Substitutions in a minibinder against an amidohydrolase-related protein

The starting design was a 74-residue minibinder whose two helices lay across a largely loop-built surface of an amidohydrolase-related domain-containing protein from Alphaproteobacteria. All structures and effects on binding described here were predicted by computation, not measured at the bench.

Target sequence: METPVLERSQEKAQTQGVVDCDVHPAFSRPDQLLDYLPERWKSHVRDYAIRSANPLYGTLPYPRMTPGNGMRRDSWPPNGGPPASDLDFLREQLLDQCNIDYGILQPLAAGSMAFNQELGAALCAALNDWQIDKWAGPEPRLKASICISQEDAKESVAEIDRRVTDRRFAQIAMPPRTMEPCGRRRYWPIYEAAEHYGLPIGLHTSAFGYRANTPSGWTSFYLEEHYAASNSLQTVLTSMILEGVFEQFPKLKIVLVEGGFSWLPSLVWRLDREWKRMKSEVPHVKRKPSEYVRENFWYTTQPIEEPENNRHLLDILRWIGTDRLMFSTDYPHWDFDDPRYAFKVPLMPVERAAIFRDNAVALFGLQ

Starting binder: SKEEFYEIEKAFNKAAAKAFDANFAQQRMLAKSDDAEETPEYQRLQREEWAASDEALDLFLQLVAMFDGGVDLR

In silico complex, binder last:
């Protein structure tokens, strides 16, 4: 009755592929971005000594006191380039060793900080071309993020329009530390485009942006900046909900990247209670804030928060909804979460499959 | 003024480039040796990076203040 096929099926059930929602590709040379810029901008970039699309990236105050310059000690490729600058080594070290079916690229050197709107758009377009040429083109397991110069909503929409038919882009990448709170109307054309195309927007916490990560100014220490990574993401969530973004764009999908998630219960409990008391201030917000949190937000897991009692983490995950959490590594950084060893909570098999793969497959439209 | 903004922006980018290039040099040293961070040359590059980063931040804050003050860059 039963055939050898059953035995082979049991062998294949021993491993499950992972979707890694936070992979940071790097330039192999300081000036690599020039290869992708139109000639009219190359002389400007040289004259202004521009090294990246975001000139503050990696300079303030982020890399100070970081062991190994913020990288895994074993992540330098054999050819001697920077961590995550060599595709073959990334294939071996991340994609093959960690059984990654899909990695979502999160470039940290976006053109989002340029005051010159035409330059910012050109830098973002160059970065998008770079992602395809060096990463998502030659490696189908890697998916790119559409980098946009978000302070110029018109050019951002144009870039989204140009890229959306290329299935190698999985999301839009936007920094959380915008010139104004991100729920403000100046960003709404971007949200309209994202909703129209069904593309998620990934907001990656980072040291770069127009505004300090604290109300009192820029931090003094890497530990301080890294610990407080959720500050900007909490303000993203609050601003978008209370400005009425999800009433206007009810299908918009937001991914909060690398900012933790255990802060959600306390923030959302407070938001719901205060909303009930002060509805008249925000008549455009038609539902409890928690309903938008449940419907419009997803969260990546790295760095996984590890309370002394792992059941506390499990309770928080289930309060948020395990269908809203997506595994991530933050490759190649020093606080890498290895999917083989990360997540010590006693997840049900369906919860583990959701967090490590199926939620991201559904959200990003992966196969 | 617009011209003043662009002069400060150019200075900002030059300082940021010094920080970036010093950081890149540190990364190349790390690629070659597990002990790179303990060498005087690495530590010199790190101080150079931090000094350039502090200058870049000061200039960036001037640019943000001018932008908030209504300078028309369009």
């Amino acid at each position: 009755m039963e055939t050898p096929v059953l035995e082979r099926s049991q062998e294949k059930a021993q491993t499950q592929g992972v979707v890694d929602c936070d992979v940071h590709p790097a330039f192999s040379r300081p000036d690599q971005l020039l290869d992708y810029l139109p000639e009219r901008w190359k002389s400007h970039v040289r004259d202004y000594a521009i090294r990246s699309a975001n000139p503050l990236y990696g300079t303030l105050p982020y890399p100070r006191m970081t062991p190994g310059n913020g990288m895994r000690r074993d992540s330098w490729p054999p050819n001697g380039g920077p961590p995550a600058s060599d595709l073959d080594f990334l294939r071996e070290q991340l994609l093959d060793q960690c059984n990654i079916d899909y990695g979502i690229l999160q470039p940290l050197a976006a053109g989002s900080m340029a005051f010159n709107q035409e330059l910012g758009a050109a830098l973002c377009a160059a970065l998008n071309d770079w992602q395809i040429d060096k990463w998502a083109g030659p490696e189908p397991r890697l998916k790119a993020s559409i980098c946009i110069s978000q302070e110029d909503a018109k050019e951002s929409v144009a870039e989204i329009d140009r890229r959306v038919t290329d299935r190698r882009f999985a999301q839009i990448a936007m920094p959380p530390r915008t010139m104004e709170p991100c729920g403000r109307r100046r960003y709404w054309p971007i949200y309209e485009a994202a909703e129209h195309y069904g593309l998620p927007i990934g907001l990656h916490t980072s040291a770069f942006g127009y505004r300090a990560n604290t109300p009192s100014g820029w931090t003094s220490f890497y530990l301080e900046e890294h610990y407080a990574a959720s500050n900007s993401l909490q303000t993203v969530l609050t601003s978008m909900i209370l400005e009425g973004v999800f009433e206007q764009f009810p299908k918009l999908k937001i991914v909060l990247v690398e900012g933790g998630f255990s802060w959600l219960p306390s923030l959302v409990w407070r938001l719901d209670r205060e909303w009930k008391r002060m509805k008249s201030e925000v008549p455009h917000v038609k539902r409890k804030p928690s309903e938008y949190v449940r419907e419009n937000f997803w969260y990546t897991t790295q760095p996984i928060e590890e309370p002394e009692n792992n059941r506390h983490l499990l309770d928080i995950l289930r309060w948020i909804g395990t269908d809203r959490l997506m595994f991530s590594t933050d490759y190649p950084h020093w606080d890498f979460d290895d999917p083989r060893y990360a997540f010590k909570v006693p997840l049900m098999p369906v919860e583990r499959a959701a967090i490590f793969r199926d939620n991201a497959v559904a959200l990003f439209g992966l196969q | 003024s617009k011209e003043e903004f662009y002069e400060i922006e150019k200075a900002f980018n030059k300082a940021a480039a010094k920080a970036f290039d010093a950081n890149f040099a540190q990364q190349r040293m790390l690629a070659k040796s597990d002990d790179a961070e303990e060498t005087p040359e690495y530590q010199r590059l790190q101080r150079e990076e931090w000094a350039a980063s502090d200058e870049a931040l000061d200039l960036f804050l001037q640019l943000v203040a001018m932008f908030d003050g209504g300078v028309d860059l369009r």

On binder helix 1, K10 and N13 rested against target Y48, and D21 formed a salt bridge with target R51. On helix 2, F60, L63 and F67 gathered around target F115, L61 met target W218, and D68 paired with target R211. Each round modified the best binder so far, called the parent sequence.

1. The first round made F5M, Q27K, Y42T and D68G. F5 had lain against target F115, and D68 had paired with target R211, while Q27 and Y42 made only glancing contacts. Predicted binding was sharply reduced. The variant could not be placed reliably, so the loss of an aromatic contact and a salt bridge was only a possible explanation.

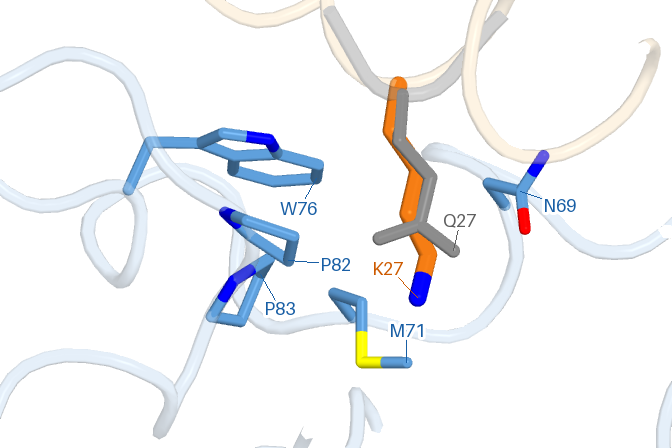
Binder substitution Q27K near target N69, W76 and P82, with the old side chain gray, the new one orange and target residues blue. Dashes in these pictures mark polar contacts in a single prediction; the description keeps to bonds found in a majority of the models.

2. Next came E9P, F20W, F67Y and L73F. On the target, F20 had contacted P30 and R51, and F67 had met F115 and M179; binder E9 and L73 only grazed the surface. The variant was far inferior by the score, with no dependable binding position. Proline lacks a backbone amide hydrogen and may have disturbed helix 1, though its effect was not isolated.

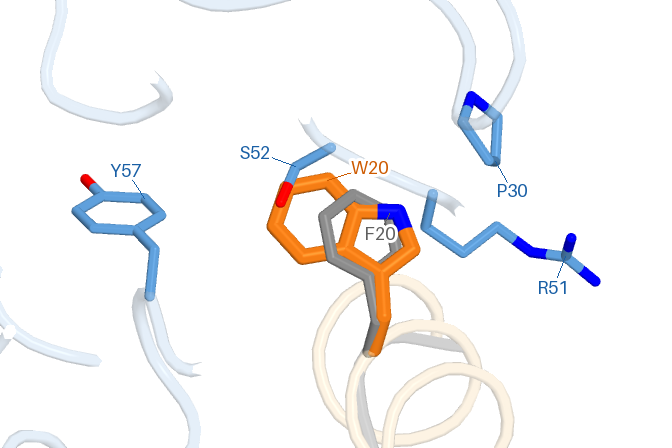
Binder F20W beside target P30, R51 and Y57.

3. This round combined K10N, F24L and V64L. K10 had leaned on target Y48, F24 had touched target R29, P30 and P82, and V64 had brushed target F115, Y210 and R211. Predicted binding was greatly reduced. No trustworthy complex emerged, leaving no contacts to explain why.

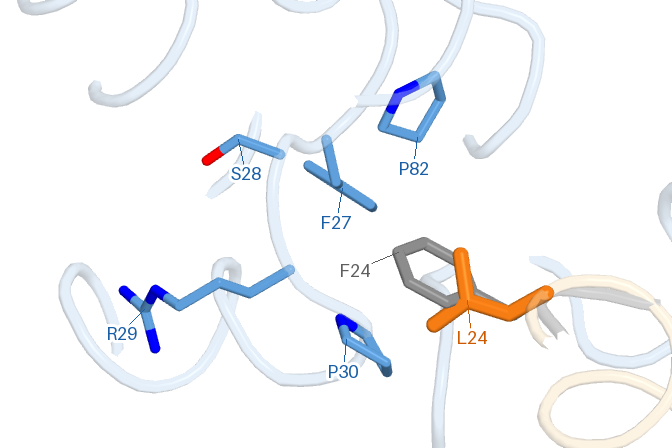
Binder F24L near target R29, P30 and P82.

4. Helix 2 received E49N and L57H. E49 had skimmed target G58 and P63, and L57 had rested on target L60. Predicted binding improved, and this became the parent sequence. The binder shifted: N49 hydrogen-bonded to the backbone of target M65, and H57 reached target Y62 and W218 as well as L60. A neutral amide plausibly suited the exposed backbone and a polar ring the aromatic neighbors, but their contributions could not be separated.

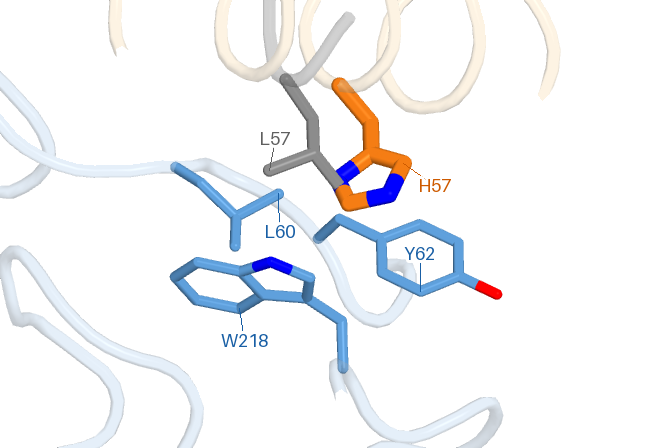
Binder L57H with target L60, Y62 and W218.

5. E9D, F12H, D21N and L61N were tried together. E9 had grazed target F115, F12 had touched target P61, D21 had paired with target R51, and L61 had met target W218. By the score the result was far inferior, and its placement was uncertain. Removing a charge pair while making two hydrophobic contacts more polar probably cost too much.

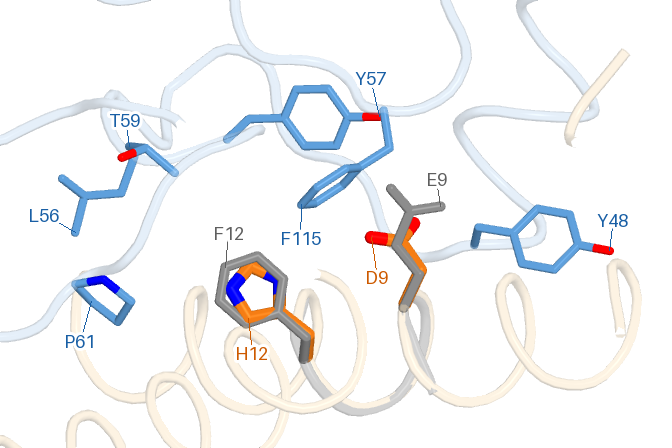
Binder F12H and E9D near target Y48, P61 and F115.

6. The substitutions were E9Y, K14E, F24M and F67H. E9 had scarcely reached the target, whereas K14 touched its A49, F24 its W76, P82 and P83, and F67 its F115 and M179. The variant was superior by the score and became the parent sequence. Y9 now lay against target I50, E14 and H67 kept their predecessors' partners, and M24 retained target W76. The added tyrosine packing may have helped, although it was never tested alone.

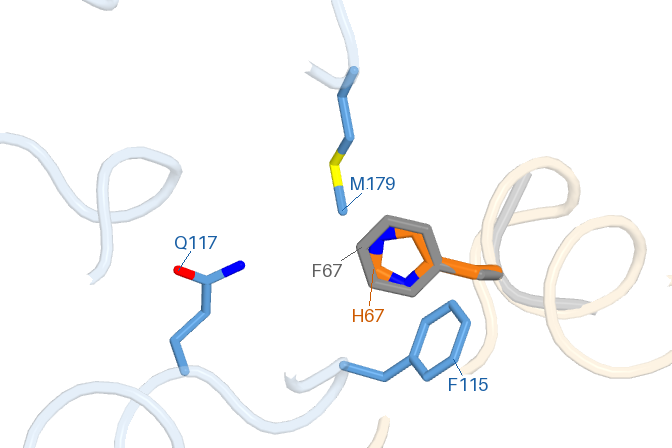
Binder F67H beside target F115, Q117 and M179.

7. This round introduced F5L, A16V, L30A and H57Y. F5 had contacted target F115, A16 had brushed target Y57, L30 had met target P67, and H57 had sat against target Y62 and W218. Predicted binding was much reduced. In a shifted complex, L5 and V16 had no stable partners and binder Y57 only skimmed the surface, though the A30 backbone hydrogen-bonded to target R73. Looser packing at target F115 and W218 was a likely cause.

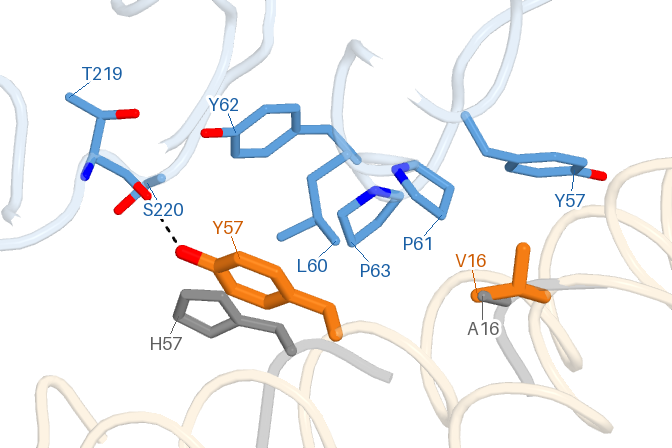
Binder H57Y and A16V near target Y57, P61 and Y62.

8. Q27A, E38K and Q46F followed. Q27 had touched target W76 and hydrogen-bonded to the target M71 backbone; E38 had no regular partner, and Q46 grazed target P67. Predicted binding improved, and all three entered the parent sequence. A27 still met target W76, K38 remained free, and F46 settled against target P63 and M65. Binder N23 also gained a hydrogen bond to target Y57. These additions may have outweighed the lost glutamine bond.

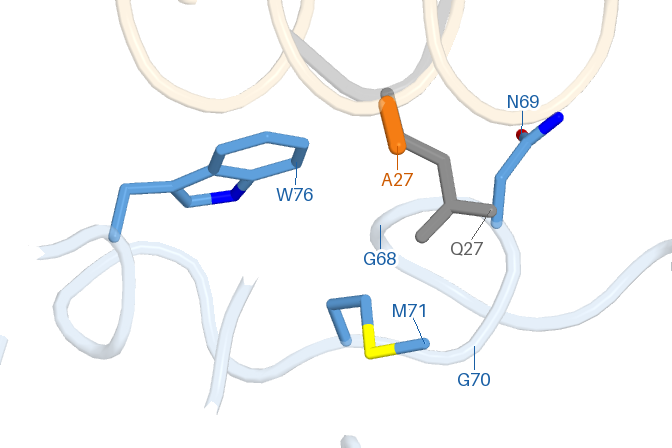
Binder Q27A with target N69, M71 and W76.

9. The next set was Y42F, D68E and L73N. Y42 had brushed target N69, D68 had paired with target R211, and L73 had lain on target F115 and N116. Predicted binding was essentially unchanged, so the parent sequence stayed. E68 preserved the salt bridge, N73 kept a backbone hydrogen bond to target N116 and bonded to the target F115 backbone, and F42 made no lasting contact. The exchanges apparently balanced out.

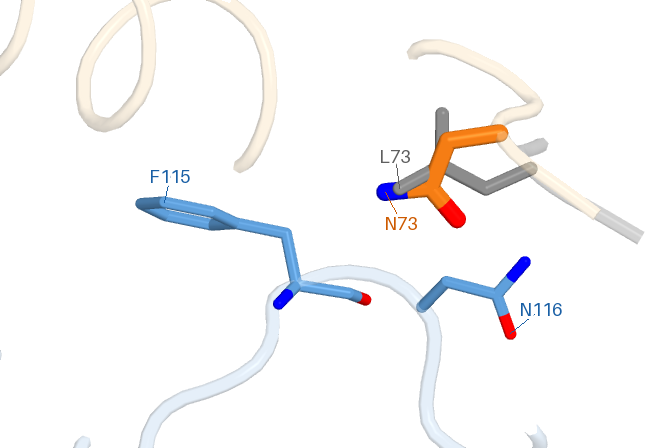
Binder L73N beside target F115 and N116.

10. K32F, S53E and F60I were combined. K32 had lacked a steady partner, S53 had touched target P61 and Y62, and F60 had spanned target T59, M113, F115 and W218. The variant was inferior by the score. The binder moved, F32 met target W76, and E53 formed a salt bridge with target R64, but I60 reached only target P61 and F115. The gains perhaps could not replace the broad phenyl ring.

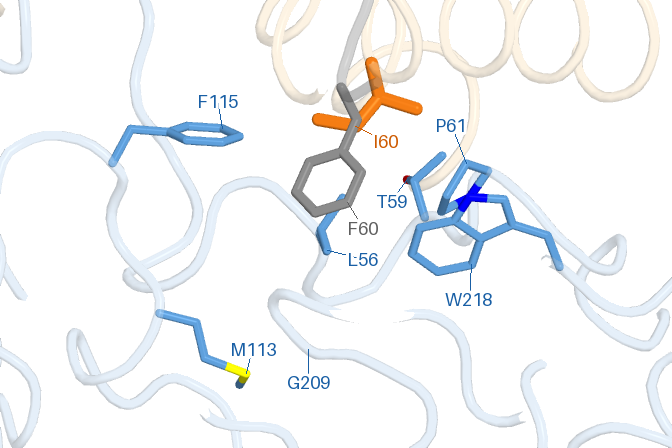
Binder F60I among target T59, M113, F115 and W218.

11. This round made K10W, Q26N and D34Y. K10 had rested on target Y48, Q26 had grazed target N69, and D34 had formed a salt bridge with target R73. Predicted binding was reduced. W10 found no additional partner, N26 lost touch, and Y34 packed against and hydrogen-bonded to target R73. Giving up the charge pair may have mattered, as may the lost bond between binder N23 and target Y57.

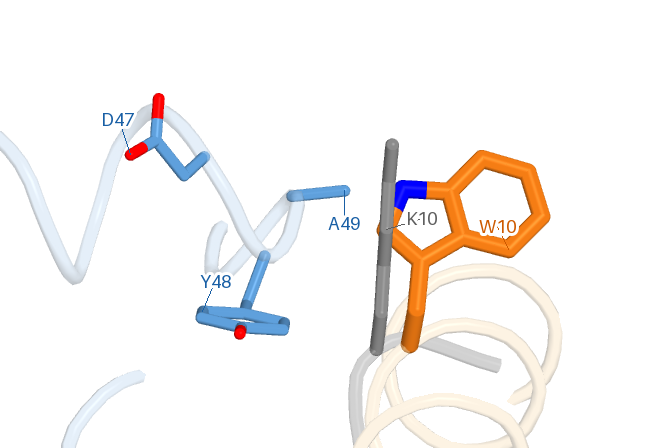
Binder K10W beside target D47, Y48 and A49.

12. Helix 2 took N49E, H57M and F60I. N49 had touched target P63, H57 had hydrogen-bonded to the backbone of target G58 and T59, and F60 had covered the patch around target F115 and W218. By the score this was inferior. E49 only brushed target R64, M57 packed without either hydrogen bond, and I60 lost target W218. Methionine probably could not reproduce histidine's polar hold on the loop, though the other substitutions may have shared the cost.

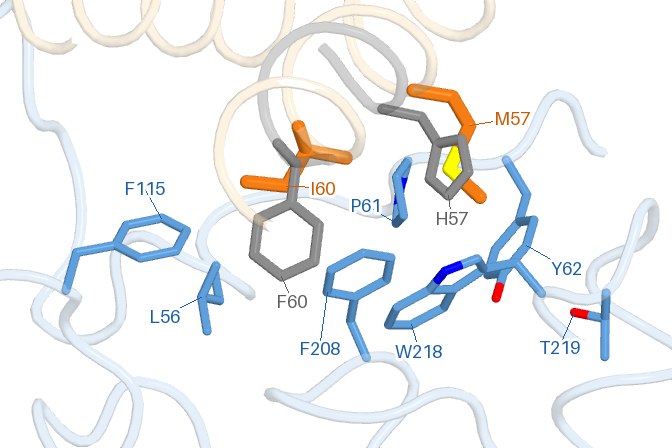
Binder H57M and F60I near target P61, F115, F208 and W218.

13. N13V, N23F, N49M and H57I were made together. N13 had hydrogen-bonded to the target Y48 backbone, N23 to target Y57 and N69, and H57 to target G58 and T59; N49 had touched target P63. Predicted binding was strongly reduced. All four replacements still packed, but their only hydrogen bond ran from the F23 backbone to target N69. Hydrophobic contact seemed a poor exchange for directed polar bonds.

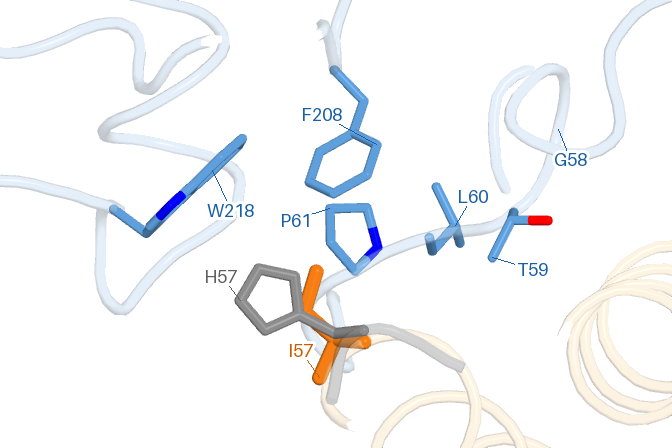
Binder H57I with target G58, T59, P61 and W218.

The best design was the parent sequence from round 8, far superior to the start by the score and with a confidently predicted interface. It carried E9Y, K14E, F24M, Q27A, E38K, Q46F, E49N, L57H and F67H.

Final binder: SKEEFYEIYKAFNEAAAKAFDANMAQARMLAKSDDAEKTPEYQRLFRENWAASDEAHDLFLQLVAMHDGGVDLR

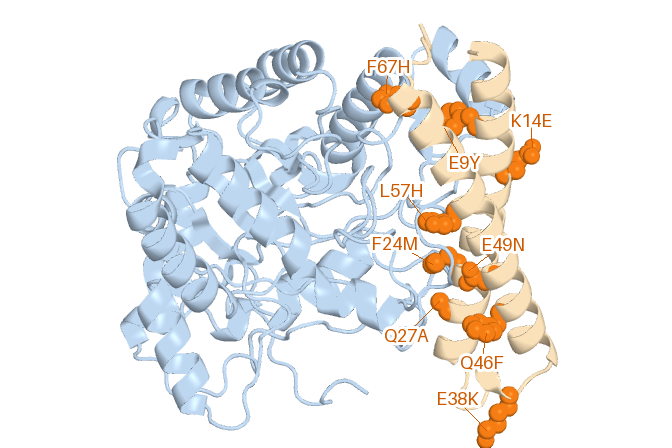
The whole final complex, with the target pale blue, the binder pale orange and side chains that differ from the start as orange spheres.

Because substitutions came in groups, preferences at single positions remained inferences. The predictions favored hydrophobic cover for target F115 and W218, supplied by binder F5, F60, L61, L63 and V64. They also favored aromatic Y9 against target I50, aromatic F46 against target P63 and M65, and nonpolar M24 and A27 beside target W76. The target loops were best met by hydrogen-bonding N13, N23 and H57, while acidic binder residues at 21, 34 and 68 matched target R51, R73 and R211. The predictions argued against proline within helix 1, smaller side chains at binder F5 or F60, neutralizing those acids, and trading the loop-binding asparagines or histidine for more hydrophobic residues.